Target: translation elongation factor-like protein from the Parcubacteria group.

Target sequence: MKEKKEKPIGEVTHYYNHISVAVIKFNRKVKAGETVRFKGATTEFEQKLDSMQFDHKEVPQAEKGKEVGVKVDGRVRAGDEIFEV

Starting minibinder sequence: SKVKEFKDLFFKFVMLHVEMRLKKDEGETEKAAEYEQMEYDTLRKVLKVMGLPEEAEAIVEQYKKDKAANPDYGPKDFEDPMSEPMDEFIAANQ

Here is the predicted structure of the unmutated complex.
């Protein structure tokens, strides 16, 4: 699994810098507690997805194709990609 | 703290908009309207926490007008013009 950097599992659709929240659409189900890698032109970092919101509630997993809100550890931009670690 | 309350409310405001859009795309008109009303109510709370209670109604009405004029308008477009007041509020209440 170390070689799966070539296919993203999601994309940032927007970043709200005053609250450090990225809105993300994943192309597969992603469970709370998974560690993922954000990668963009100026940013690359790993973080555990401890807190995800959908339907204005904390959720145990992000569903395929549904936008979720995630508090992120680093700055991201719309279009940045997310990868399995 | 006031900053934590602001951040929690703004996050909720963002996600209510996201869910309203989803329900609208799914053709669930009544649910979309419910989420949209909750979006506006939450934005009023954000503005009140920021110390703008007298300005809140005018700001929310302008936001509604901008959304009506542009189907892609949302919290991302609201955050930009409000960046300076938000920065000032955060700095003053940390």
């Amino acid at each position: 699994m170390k070689e799966k950097k070539e296919k993203p599992i999601g994309e940032v659709t927007h970043y709200y810098n005053h609250i450090s929240v990225a809105v993300i659409k994943f192309n597969r189900k992603v469970k709370a507690g998974e560690t993922v890698r954000f990668k963009g032109a100026t940013t690359e970092f790993e973080q555990k997805l401890d807190s995800m919101q959908f339907d204005h509630k904390e959720v145990p997993q992000a569903e395929k194709g549904k936008e979720v809100g995630v508090k992120v550890d680093g700055r991201v931009r719309a279009g940045d990609e997310i990868f399995e670690v | 703290s006031k900053v934590k309350e602001f951040k929690d409310l703004f996050f909720k405001f963002v996600m209510l908009h996201v869910e309203m859009r989803l329900k609208k795309d799914e053709g669930e008109t009544e649910k979309a309207a419910e989420y949209e009303q909750m979006e506006y109510d939450t934005l009023r709370k954000v503005l009140k926490v920021m110390g703008l209670p007298e300005e809140a109604e005018a700001i929310v009405e302008q936001y509604k007008k901008d959304k009506a004029a542009n189907p892609d308008y949302g919290p991302k477009d609201f955050e930009d013009p409000m960046s300076e007041p938000m920065d000032e509020f955060i700095a003053a209440n940390q």

All structures here are computer models, and the effects on binding are predictions that no experiment has tested.

## Step 1: E19→S + K76→E

With E19→S + K76→E, the binder outperforms the starting design in silico. In its first helix, E19 touches target F54 and D55 and hydrogen-bonds to the D55 backbone, but puts a negative charge beside that aspartate. Serine only grazes D55. In the fourth helix, E76 keeps the contact with target Y16 but loses K76's backbone hydrogen bond to it and the contact with H14. Relief of charge repulsion at 19 may explain the gain, though the mutations are not separated. The pair becomes the working design.

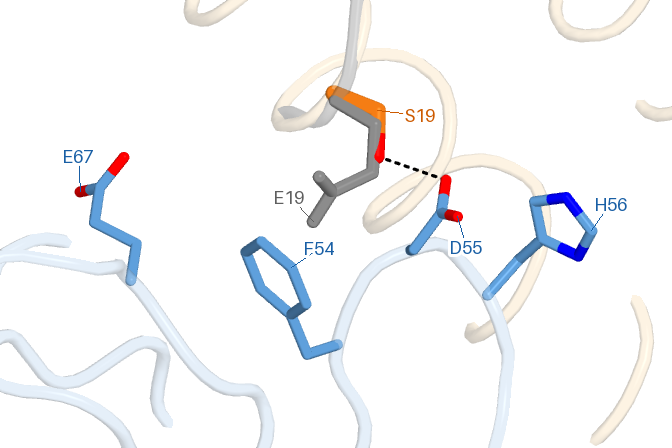
E19→S near target F54, D55, H56 and E67, with the old side chain gray, the new one orange and target residues blue. These views use one predicted model apiece and draw its polar contacts as dashes; the text goes by what most predictions agree on, which may be fewer bonds.

## Step 2: S19→Q

S19→Q outperforms the working design in silico and is kept. Glutamine reaches far enough to rest against target D55, although binder M38 loses contact with target H56. It probably suits this spot by offering glutamate's length without its charge.

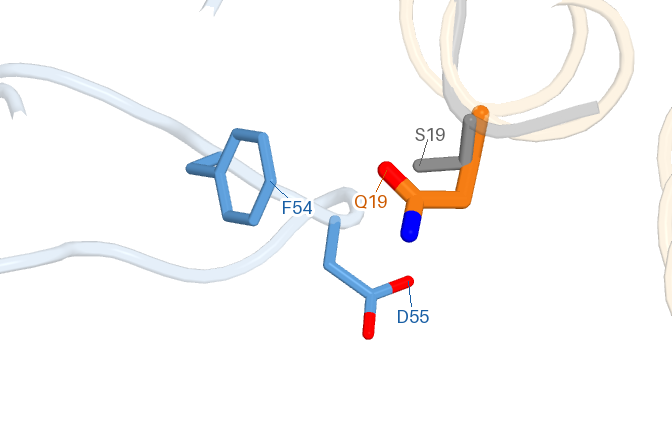
S19→Q beside target F54 and D55.

## Step 3: F6→W + K65→A + E76→K + P81→A

Together, F6→W + K65→A + E76→K + P81→A outperform the working design in silico. Where F6 only brushes target I19, the larger tryptophan lies against both H18 and I19. The restored K76 still touches target Y16, and trades a hydrogen bond with it for bonds to the Y15 backbone and N17. Binder positions 65 and 81 make no lasting target contact before or after. A fuller hold on the target's N17–I19 loop is a plausible cause, but no single mutation can be credited. All four carry forward.

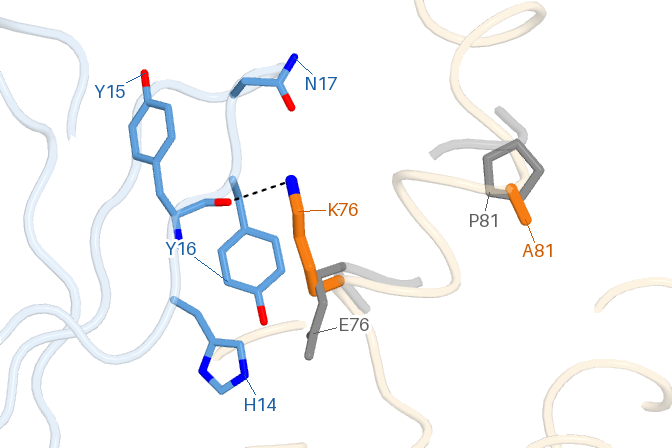
E76→K and P81→A, with target H14, Y15, Y16 and N17.

## Step 4: M15→L + Q19→L

The pair M15→L + Q19→L underperforms in silico and is discarded. Binder M15 spans target H56, V68 and G69, whereas the branched leucine meets Q53 and H56 and misses V68 and G69. L19 adds target F54 but places a hydrophobic group against charged D55. Binder L16 and Y35 also stop resting against target H56 and D55, respectively. Either mutation could be responsible.

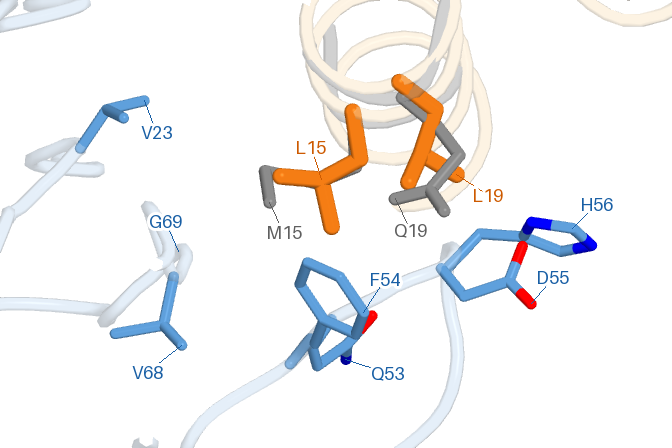
M15→L and Q19→L among target Q53–H56, V68 and G69.

## Step 5: I90→T

I90→T performs about level with the working design in silico, so I90 stays. The smaller, polar threonine gives up isoleucine's contact with target H18, which suggests that this contact in the fourth helix contributes little.

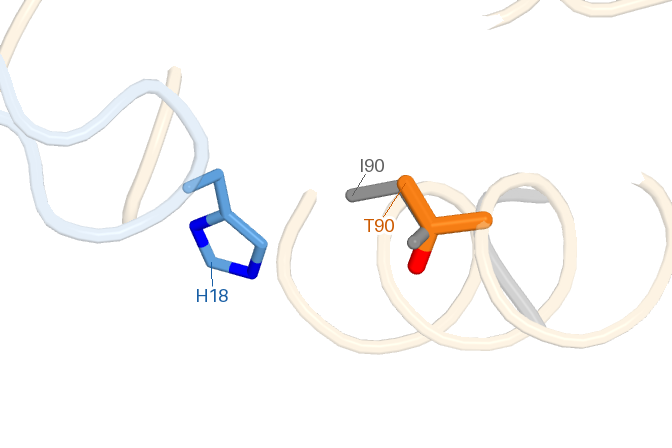
I90→T near target H18.

## Step 6: E26→H

E26→H makes no appreciable difference in silico and is not adopted. Binder E26 forms a salt bridge with target K66, a loop residue that histidine hardly reaches. The bridge appears dispensable, perhaps because water competes for both charges.

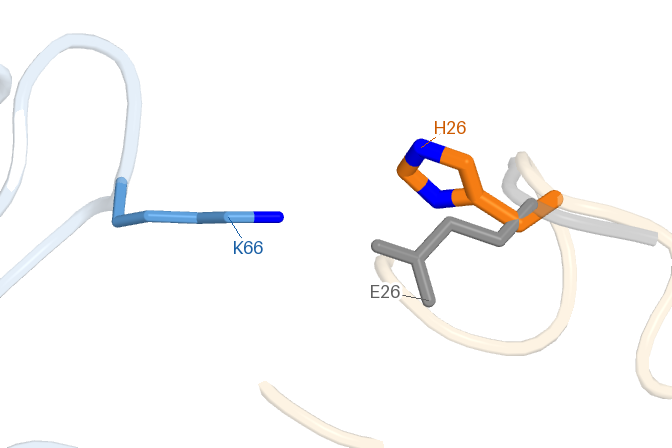
E26→H near target K66.

## Step 7: V18→R + E79→V

The binder carrying V18→R + E79→V underperforms by a wide margin in silico, and both are dropped. R18 turns valine's contact with target E67 into a salt bridge and also reaches H14. Binder E79, however, lies against target Y16 and H18 and hydrogen-bonds to the N17 and H18 backbone and the H18 side chain. Valine cannot make these bonds, and binder K76 loses its hold on target Y15, Y16 and N17 as well. The collapse of this polar network is the likelier cause, though R18 is not tested alone.

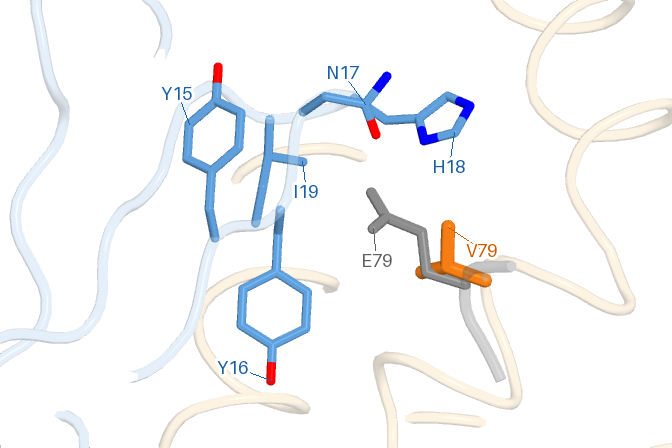
E79→V beside target Y15–I19.

## Step 8: I90→V

In silico, I90→V roughly ties with the working design, which is unchanged. Valine keeps the hydrophobic character but, like threonine, loses steady contact with target H18, again at no evident cost.

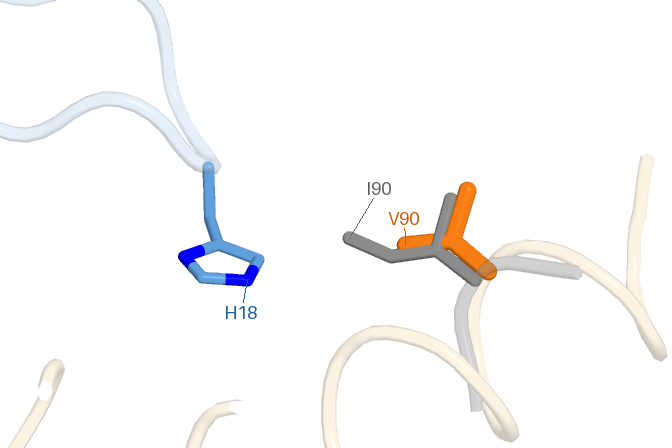
I90→V near target H18.

## Step 9: F11→I

F11→I underperforms in silico and is set aside. The ring of binder F11 covers target V21, Q53, G69 and K71, largely on the face of the strands. Isoleucine retains only V21, while binder M15 picks up Q53. A shorter, β-branched side chain probably cannot cover the space that the target's glycine leaves open.

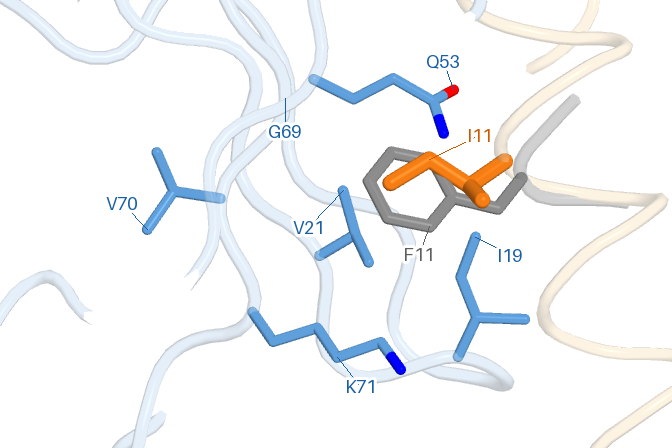
F11→I with target V21, Q53, G69 and K71.

## Step 10: D8→N + V14→I + E79→F + I90→M

Combined, D8→N + V14→I + E79→F + I90→M underperform in silico, and none is retained. N8 loses aspartate's salt bridge with target K71, I14 touches target Y16 as valine does, and M90 only skims H18. F79 sits against target Y16, N17 and H18 without glutamate's hydrogen bonds. Binder K76 also loses its hydrogen bonds, and V18 leaves target E67. As in step 7, the lost polar network is a likely contributor, though the other mutations may share the cost.

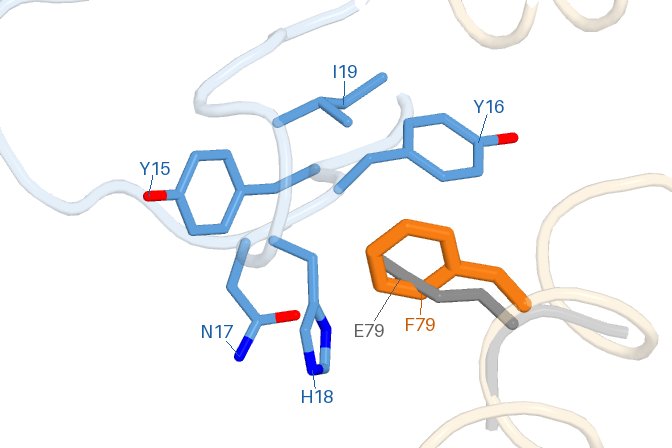
E79→F beside target Y15–I19.

## Step 11: D87→E

D87→E leaves performance in silico about the same, and D87 remains. The longer glutamate preserves the hydrogen bond to target H18 and also leans against that residue. Either acid seems to serve.

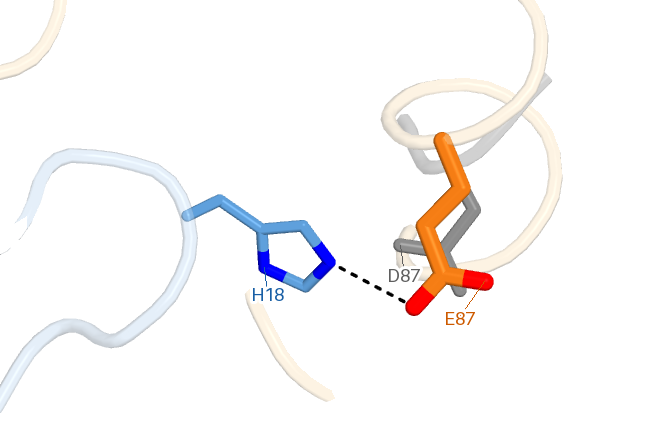
D87→E next to target H18.

## Step 12: F11→M + K12→W + Q19→E + I90→V

The set F11→M + K12→W + Q19→E + I90→V underperforms heavily in silico and is rejected. M11 keeps phenylalanine's partners, and V90 loses target H18, which was harmless in step 8. W12 gives up lysine's contact with target H56 and just grazes Q53, while E19 brings negative charge back beside D55. Binder M38 gains H56 but M15 loses it, Y35 and K76 each lose a contact, and K4 comes near the like charge of target K71. Disruption around target D55 and H56 is a reasonable explanation.

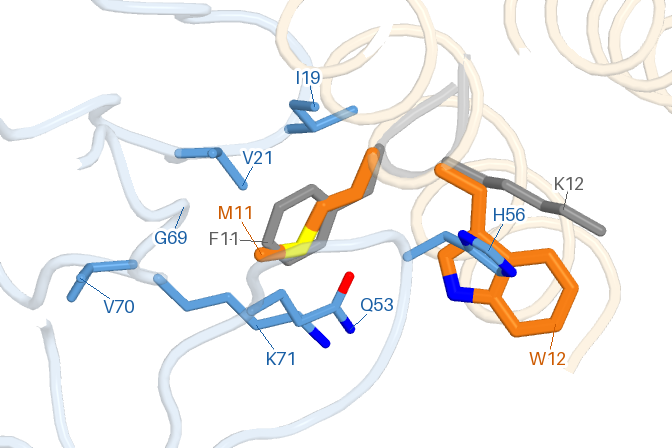
F11→M and K12→W with target V21, Q53, H56, G69 and K71.

## Step 13: K12→H + L22→K

K12→H + L22→K underperforms the working design in silico and is not carried forward. H12 touches target H56 as lysine does. Binder L22 nestles against target F54 and K66, whereas K22 loses that fit and sets a positive charge near K66. The salt bridge from binder E26 and the close fit of Y35 against target D55 disappear too. The contacts point to position 22, without isolating it.

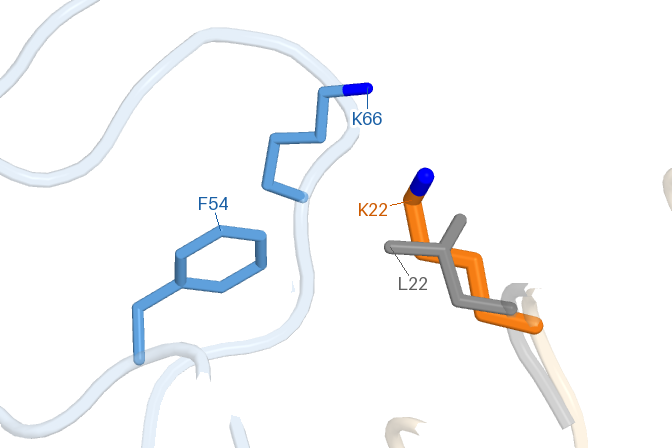
L22→K near target F54 and K66.

## Step 14: F11→M

On its own, F11→M is about even with the working design in silico, so F11 stays. Flexible methionine reaches target V21, Q53, G69 and K71, just as the ring does. Set against isoleucine's result, this suggests that coverage matters more than aromaticity, and that step 12's loss arises mainly from its other mutations.

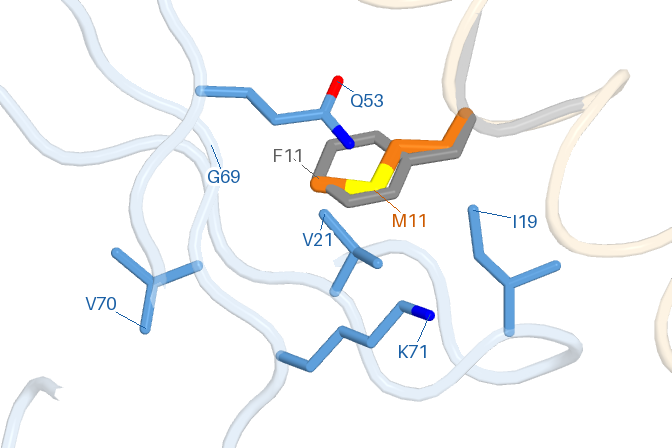
F11→M with target V21, Q53, G69 and K71.

## Step 15: M15→H

M15→H underperforms sharply in silico, and methionine is retained. Histidine touches target F54 instead of H56, V68 and G69. Binder L16 loses target H56, L22 loses F54, and Y35 loses its hydrogen bond to D55. With leucine also missing V68 and G69 in step 4, the site seems to need a long, flexible, nonpolar side chain.

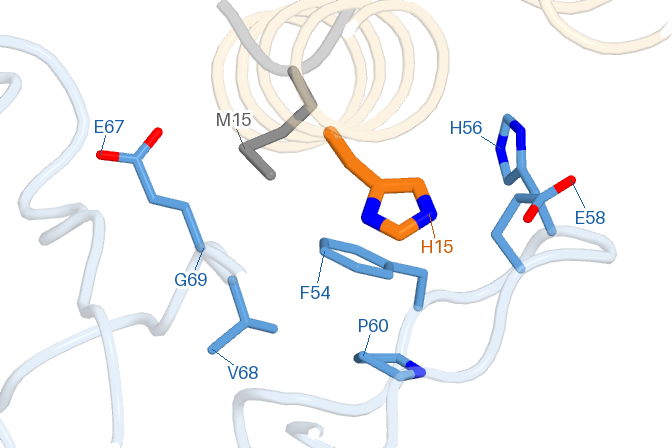
M15→H among target F54, H56, V68 and G69.

## Step 16: D8→E

D8→E neither outperforms nor underperforms noticeably in silico, and is not kept. Glutamate has the same charge as binder D8 but does not maintain the salt bridge to target K71. That bridge thus appears to matter little.

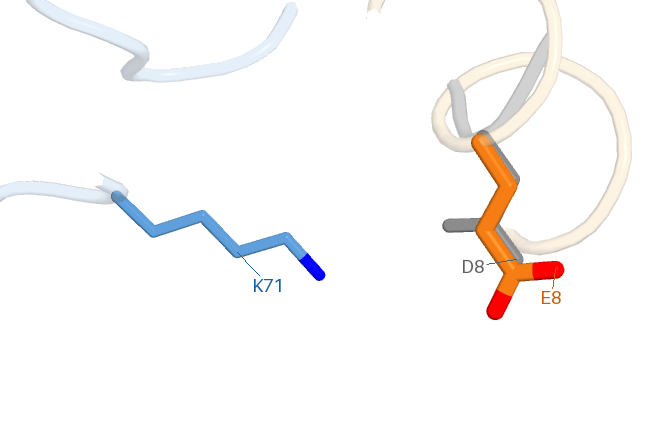
D8→E near target K71.

## Step 17: L16→Y + Q19→R + P75→E + K76→R

With L16→Y + Q19→R + P75→E + K76→R, the binder greatly underperforms in silico, and the working design stands. Beforehand, binder L16 and Q19 meet target H56 and D55, while P75 and K76 lie against Y16. The mutant has no reliably predicted placement on the target, so its contacts cannot explain the loss.

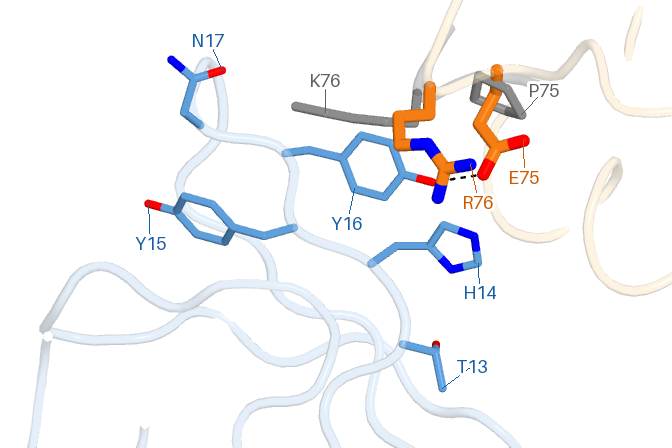
K76→R and P75→E with target T13–N17.

## What the predictions favor

The best design overall comes from step 3 and carries F6→W + E19→Q + K65→A + P81→A relative to the start. It far outperforms the starting design in silico, with a confidently modeled interface.

Final sequence: SKVKEWKDLFFKFVMLHVQMRLKKDEGETEKAAEYEQMEYDTLRKVLKVMGLPEEAEAIVEQYKADKAANPDYGPKDFEDAMSEPMDEFIAANQ

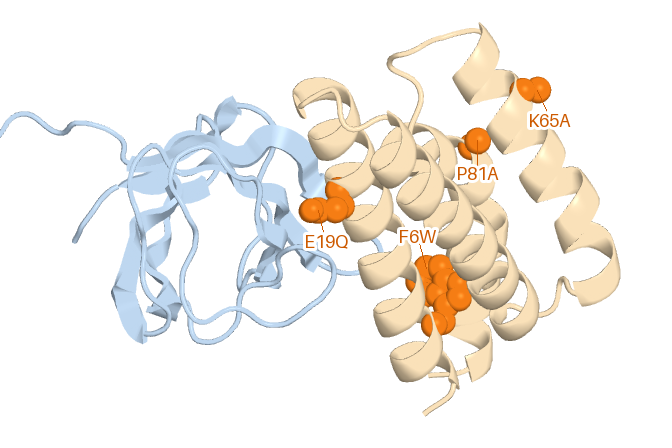
The final complex, with the target pale blue, the binder pale orange and side chains that differ from the start as orange spheres.

The predictions favor nonpolar coverage of the target's strands by the binder's first helix: phenylalanine or methionine at 11 over target V21 and G69, and methionine at 15 against H56, V68 and G69. Neutral glutamine at 19 suits target D55. Evidence from combined mutations also supports leucine at 22 beside target F54 and K66.

Around target Y15–I19, the models favor hydrogen bonds from binder E79 and K76, with W6 against H18 and I19, although none of these is tested alone. Binder positions 8, 26, 87 and 90 tolerate the single substitutions tried.

The clearest changes to avoid are isoleucine at 11 and histidine at 15. Hydrophobic residues at 79, and like charges beside target D55 or K66, also accompany poorer predicted binding.